Student: A methionine lies exposed on a helix of my target, a cyclase from Ignavibacteria, beside a proline and an isoleucine. How does a minibinder fit against it?

Target: MAHILIHHKLEDYKKWKPAFDAHQSERAANGSMGGKIFRNADDPNDLFVLLEINSIENAKKFVSSDSTREAMKNAGVIGMPEIYFVDEIAETAK

Starting binder: SPPDDSNFWMLVVDISADGRLTFLDKEITRDELVEIVREKLKKVNTVIVYLQGGGGSRQVPVRERNTERLRRALDRLLQ

Structure prediction before any mutation:
Amino acid sequence: MAHILIHHKLEDYKKWKPAFDAHQSERAANGSMGGKIFRNADDPNDLFVLLEINSIENAKKFVSSDSTREAMKNAGVIGMPEIYFVDEIAETAK
Amino acid sequence: SPPDDSNFWMLVVDISADGRLTFLDKEITRDELVEIVREKLKKVNTVIVYLQGGGGSRQVPVRERNTERLRRALDRLLQ
């Protein structure tokens, strides 16, 4: 299953989370199946978001869309987001 | 002037092993990529180019508005 791994910094997580949640329908329409949000243990405004996606092509178009640009600006994403389009190839035992 | 860290546009471009570029599922030329970036830089301070394929992922912020310097910058990215 394909995934997007996103690493970006925020002005303020308290601003980002409601904006991210409000954008949920748009992400789902572009292939997001949901995911997990992780935070740098030493910086509450430094996030890693792992999203499962059902279409790598649609995800790439979505990242480049005006909708995504506006959403990231409105959510207070700052700096240069790091984005990787990856495939899940294995799970590991404990 | 200091850059606006929140005024960027993300541009995902695929590159094949033989150097062909794809944007929005369509093959584009290097000159077309230059024009896409130039047009976006009229609206934002930075275009972040996410280059996929060719043995890895690279991402580079592009802020150059001069056409000749922009072409050279994108050529280096695409090597």
């Amino acid at each position: 299953m394909a995934h997007i791994l996103i690493h970006h910094k925020l002005e303020d997580y308290k601003k980002w989370k409601p904006a991210f949640d409000a954008h949920q329908s748009e992400r789902a329409a572009n292939g997001s199946m949901g995911g997990k949000i992780f935070r740098n243990a030493d910086d509450p405004n430094d996030l890693f978001v792992l999203l499962e996606i059902n279409s790598i092509e649609n995800a790439k178009k979505f990242v480049s869309s005006d909708s995504t640009r506006e959403a990231m600006k409105n959510a207070g994403v700052i700096g240069m987001p790091e984005i990787y389009f990856v495939d899940e190839i294995a799970e590991t035992a404990k | 002037s200091p850059p606006d860290d929140s005024n960027f546009w993300m541009l995902v471009v695929d590159i094949s092993a033989d150097g062909r570029l794809t944007f929005l599922d369509k093959e584009i030329t290097r000159d077309e990529l230059v024009e896409i970036v130039r047009e976006k830089l009229k609206k934002v301070n930075t275009v972040i180019v996410y280059l996929q394929g060719g043995g890895g992922s690279r991402q580079v912020p592009v802020r150059e508005r001069n056409t000749e310097r922009l072409r050279r910058a994108l050529d280096r990215l695409l090597q």

Tutor: That is the target's M72, which meets binder F8 and M10. The binder's strands and loops also reach the target's K60 to S64 and G79 to F85. Every structure and effect here comes from comparing computed models, and nothing is measured.

Student: Binder M10 touches target V63, M72, P81 and I83, and binder V12 touches K60, V63 and F85. Are M10I and V12I together expected to keep, gain or lose binding?

Tutor: They are likely to lose binding, so the start remains the running best. I10 retains only I83 of those four partners, and I12 loses a backbone hydrogen bond to target S64. Shorter, branched isoleucine may lack methionine's reach, though either edit could be responsible.

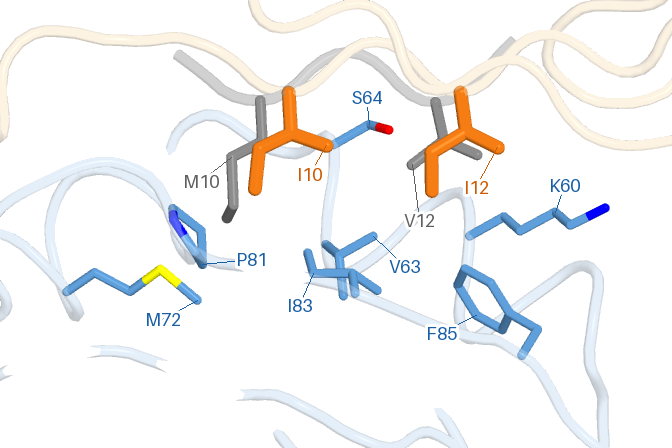
M10I and V12I near target V63, M72, I83 and F85, with old side chains gray, new ones orange and target residues blue. The close-ups each come from a single predicted structure, whose polar contacts are dashed; a bond that most other predictions lack is treated as absent in the text.

Student: Binder Q59 rests on target E82 and hydrogen bonds to the backbone of P81 and I83. With Q59R, would binding suffer?

Tutor: No, predicted binding improves, and this becomes the running best. R59 forms a salt bridge with target E82, lies against M80 and bonds to the backbone of M80 and P81. A long positive side chain plausibly suits that acidic neighbor.

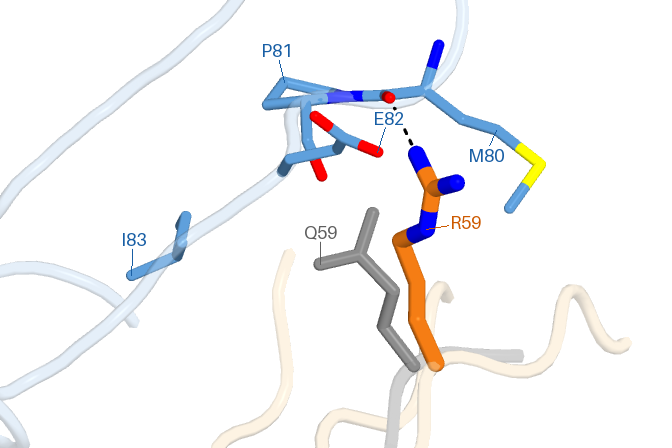
Q59R beside target M80, P81, E82 and I83.

Student: How does M10F alter the interaction, given methionine's place among target V63, M72, P81 and I83?

Tutor: The modelled interaction is greatly diminished, and no reliable bound arrangement emerges. Phenylalanine is hydrophobic too, but its rigid ring probably cannot follow a space that methionine bends into.

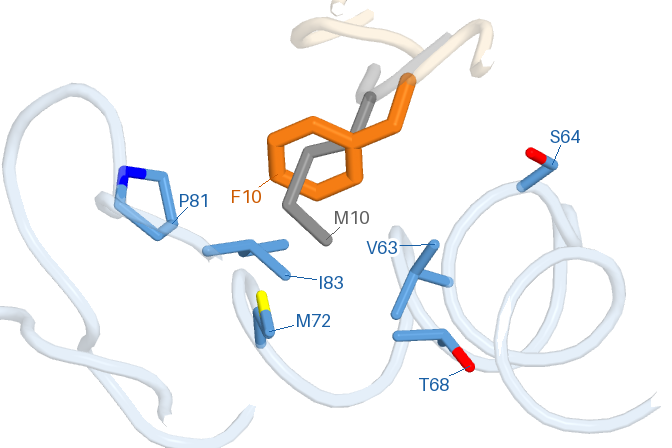
M10F among target V63, M72, P81 and I83.

Student: What should I expect from M10F with S57Q, where binder S57 has no regular target contact?

Tutor: A large predicted loss, again without a dependable complex. M10F does that alone, so we learn only that S57Q fails to rescue it.

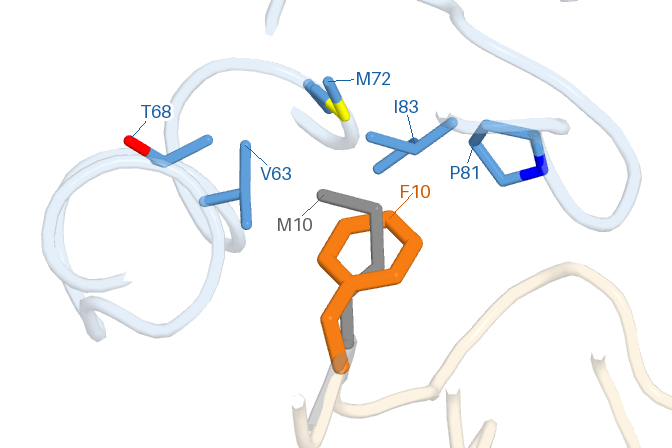
M10F near target V63, T68, M72 and I83.

Student: Binder G53 sits in a loop with no lasting target contact. Would G53A hurt binding?

Tutor: No, in the prediction it holds about steady. Alanine makes no lasting contact either, so its methyl group seems to offer the target nothing. The edit is not carried forward.

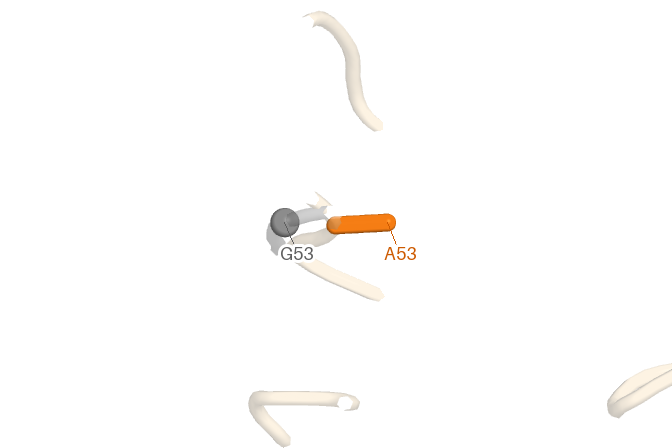
G53A, with no target residue close enough to draw.

Student: Binder D14 forms a salt bridge with target K60, while Y50 lies on P81 and I83 and bonds to the P81 backbone. What do D14E and Y50W do together?

Tutor: They sharply weaken the computed interaction, leaving its geometry uncertain. Glutamate keeps the charge but adds length, and tryptophan swaps the hydroxyl-bearing ring for a bulkier one. Either could spoil the fit.

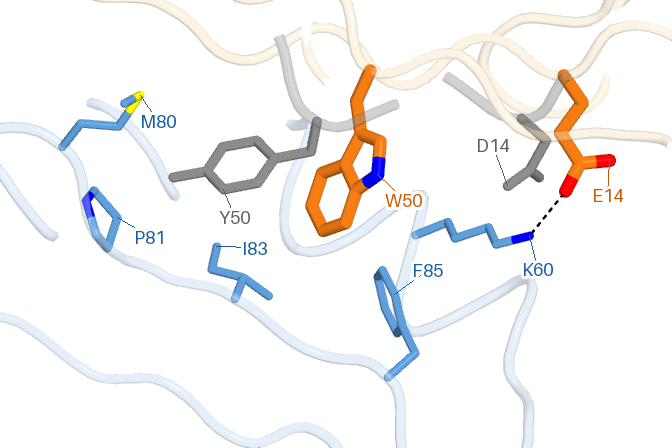
D14E and Y50W near target K60, P81 and I83.

Student: Binder loop residues L24 and D25 both touch target K61, D25 through a salt bridge. Would L24F with D25E keep, gain or lose binding?

Tutor: It is likely to lose a great deal. F24 adds contact with target S64 while binder F23 loses it. E25 keeps the salt bridge but also presses against target E57. Like-charge repulsion or a crowded loop could be the cause.

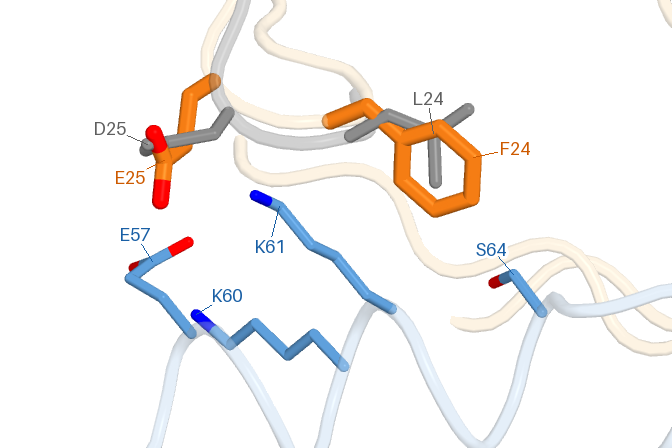
L24F and D25E beside target E57, K61 and S64.

Student: Binder D5 makes a backbone-to-backbone hydrogen bond with target G79, and F23 leans on S64. Would binding suffer with D5T and F23R?

Tutor: Yes, severely, according to the model. T5 still bonds to the G79 backbone, but R23 finds no stable partner, and binder V12, D14 and D25 each lose some packing. The ring may help seat this region, though its role is not isolated.

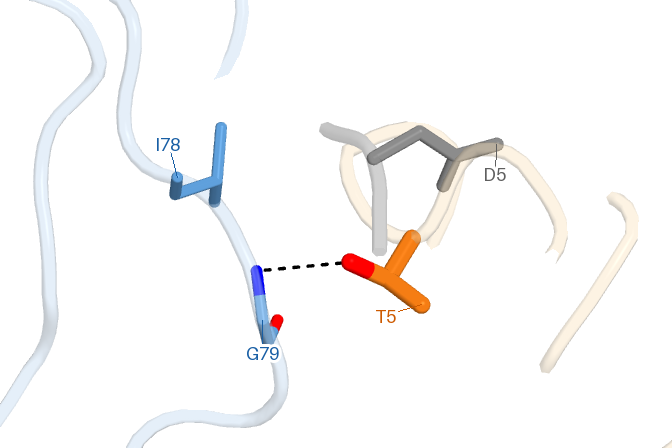
D5T beside target I78 and G79.

Student: Binder W9 touches target S64 and R69, bonding to the S64 backbone, and Y50 covers P81 and I83. How do W9H and Y50S change things?

Tutor: The predicted interaction is much weaker, with no trustworthy placement of the binder. Both edits shrink large aromatic side chains, which probably leaves too little surface against the target.

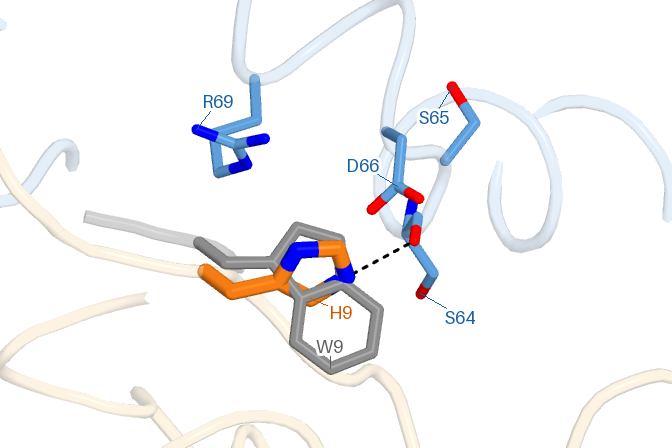
W9H near target S64, S65, D66 and R69.

Student: Binder Q52 rests on target F85, and M10 sits in its hydrophobic cluster. What is expected of M10V with Q52D?

Tutor: Binding is likely to fall steeply, and the model settles on no convincing complex. Valine may be too short for the cluster, and aspartate puts a charge near a nonpolar ring. Their effects cannot be separated.

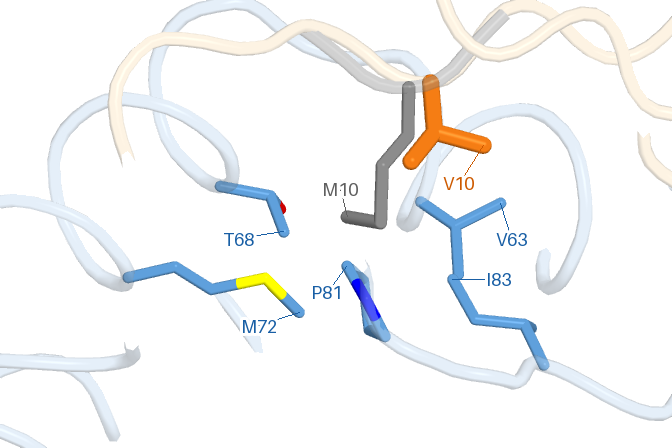
M10V among target V63, M72, P81 and I83.

Student: Would Y50L alone cost binding, in place of tyrosine's contacts with target P81 and I83?

Tutor: Yes, the predicted cost is large. L50 only grazes target V63 and I83, and the bond to the P81 backbone is gone, as are some contacts from binder D5, F23 and D25. Hydrophobicity alone seems insufficient without tyrosine's reach and hydroxyl.

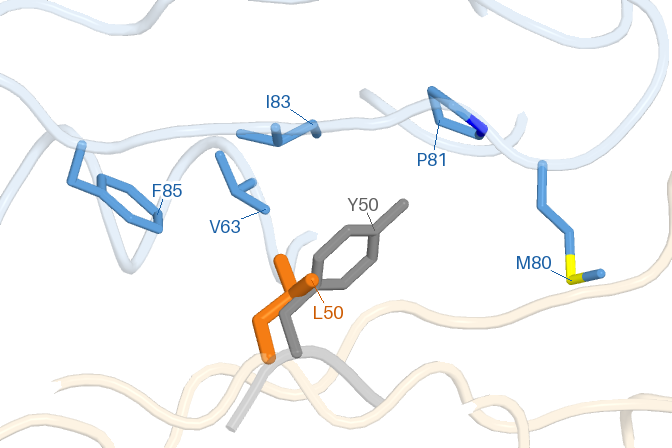
Y50L near target V63, P81 and I83.

Student: What does V12H do to the interaction, where valine nestles among target K60, V63 and F85?

Tutor: It diminishes it greatly in the prediction, and no clear binding position remains. A larger, polar ring probably fits poorly into this snug, mostly nonpolar spot.

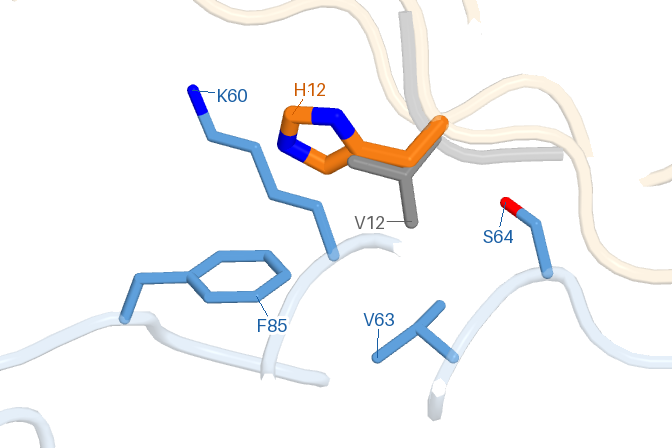
V12H among target K60, V63, S64 and F85.

Student: Binder L24 lies against target K61. Is L24W likely to keep, gain or lose binding?

Tutor: It is likely to lose binding. W24 keeps K61 and also reaches target S64, so the contacts do not explain the drop. Like the design containing L24F, it suggests that a ring here brings no advantage.

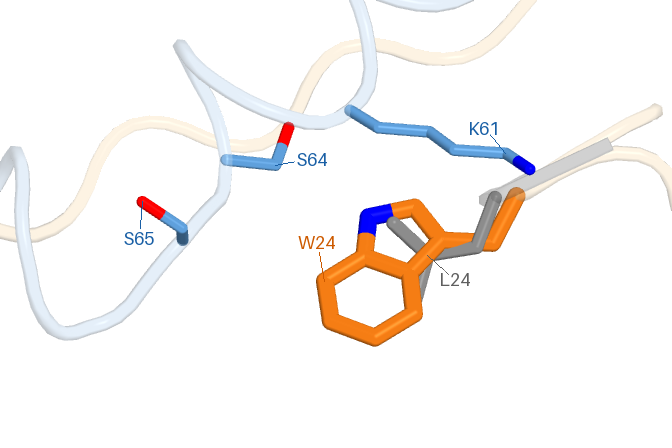
L24W beside target K61, S64 and S65.

Student: Binder D4 has no regular target contact, while R59 pairs with target E82 and bonds to the M80 and P81 backbone. Would D4A with R59V harm binding?

Tutor: No, computed binding actually improves, making this the running best. A4 brushes target I78, and V59 has no lasting contact. Elsewhere, binder S6 gains a bond to the target's V77 backbone and W9 gains S65 and D66, although W9 and M10 each give up a contact with S64. The binder may settle differently, or valine may suit its strand. Neither edit can be credited alone, but the arginine's salt bridge appears dispensable.

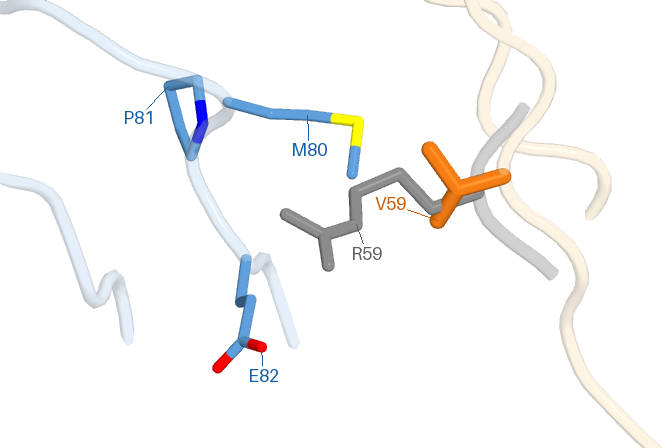
R59V near target M80, P81 and E82.

Student: Binder D5 now just skims target V77, I78 and G79, and F23 still touches S64. How do D5N and F23N affect the interaction?

Tutor: The modelled interaction is far weaker, and the binder shifts. N5 rests on target I78, N23 has no steady partner, and binder S6 and W9 lose their bonds to the target's backbone. Both designs replacing F23 fare badly, but both also alter D5.

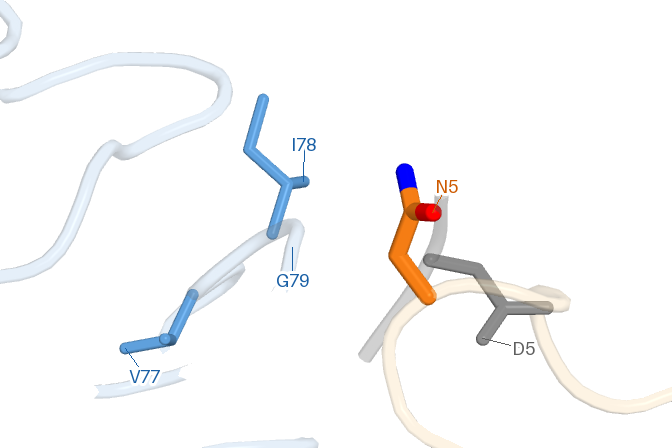
D5N beside target V77, I78 and G79.

Student: And M10P, replacing methionine's contacts with target V63, M72, P81 and I83?

Tutor: Expect a large loss, with no credible complex predicted. Proline lacks both methionine's reach and a backbone NH, so it probably disrupts the strand as well as the packing.

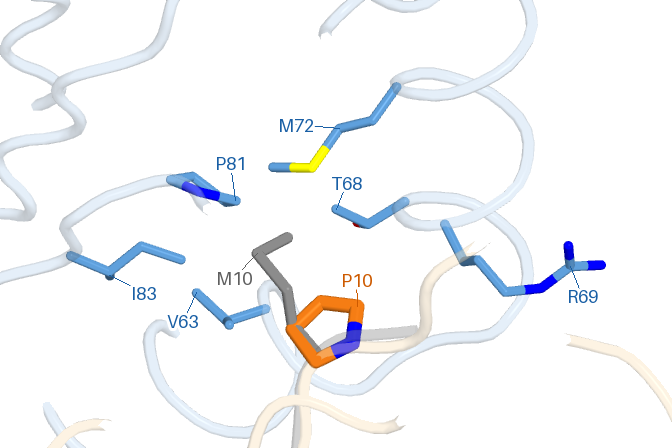
M10P near target V63, M72, P81 and I83.

Student: Which design is best overall?

Tutor: The one with D4A and valine at position 59, reached through Q59R and then R59V. Its predicted binding is far better than the start's, and its interface is modelled with confidence.

Final binder: SPPADSNFWMLVVDISADGRLTFLDKEITRDELVEIVREKLKKVNTVIVYLQGGGGSRVVPVRERNTERLRRALDRLLQ

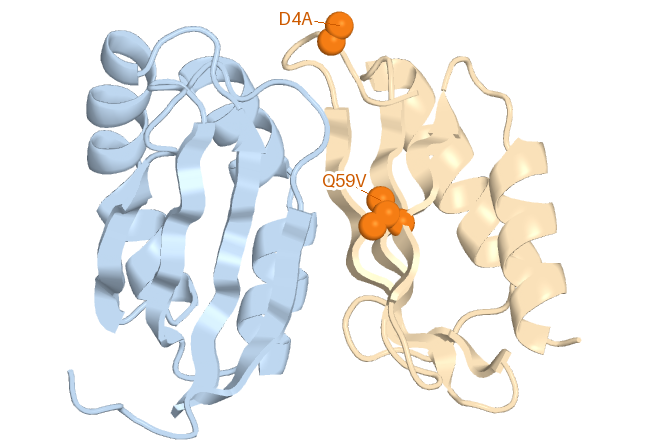
The final complex, with the target pale blue, the binder pale orange and side chains that differ from the start as orange spheres.

Student: So what does this target want from a binder?

Tutor: The predictions favor a closely fitted hydrophobic center. That means flexible methionine at binder position 10 against target V63, M72, P81 and I83, compact valine at 12 against V63 and F85, and tyrosine at 50 to cover P81 and I83 and bond to the backbone. M10F, M10P, V12H and Y50L each bring a large predicted loss alone.

Around that center, the best design keeps binder F8 on target M72, W9 on R69, F23 on S64 and L24 on K61, with aspartates at 14 and 25 facing target K60 and K61. Evidence for these is less direct, coming mostly from contacts or paired edits. Alanine at 4 and valine at 59 are favored as a pair.

The predictions argue against rings or short side chains at binder position 10, polar bulk at 12, losing the tyrosine at 50 and enlarging 24. An added contact does not by itself make a better design.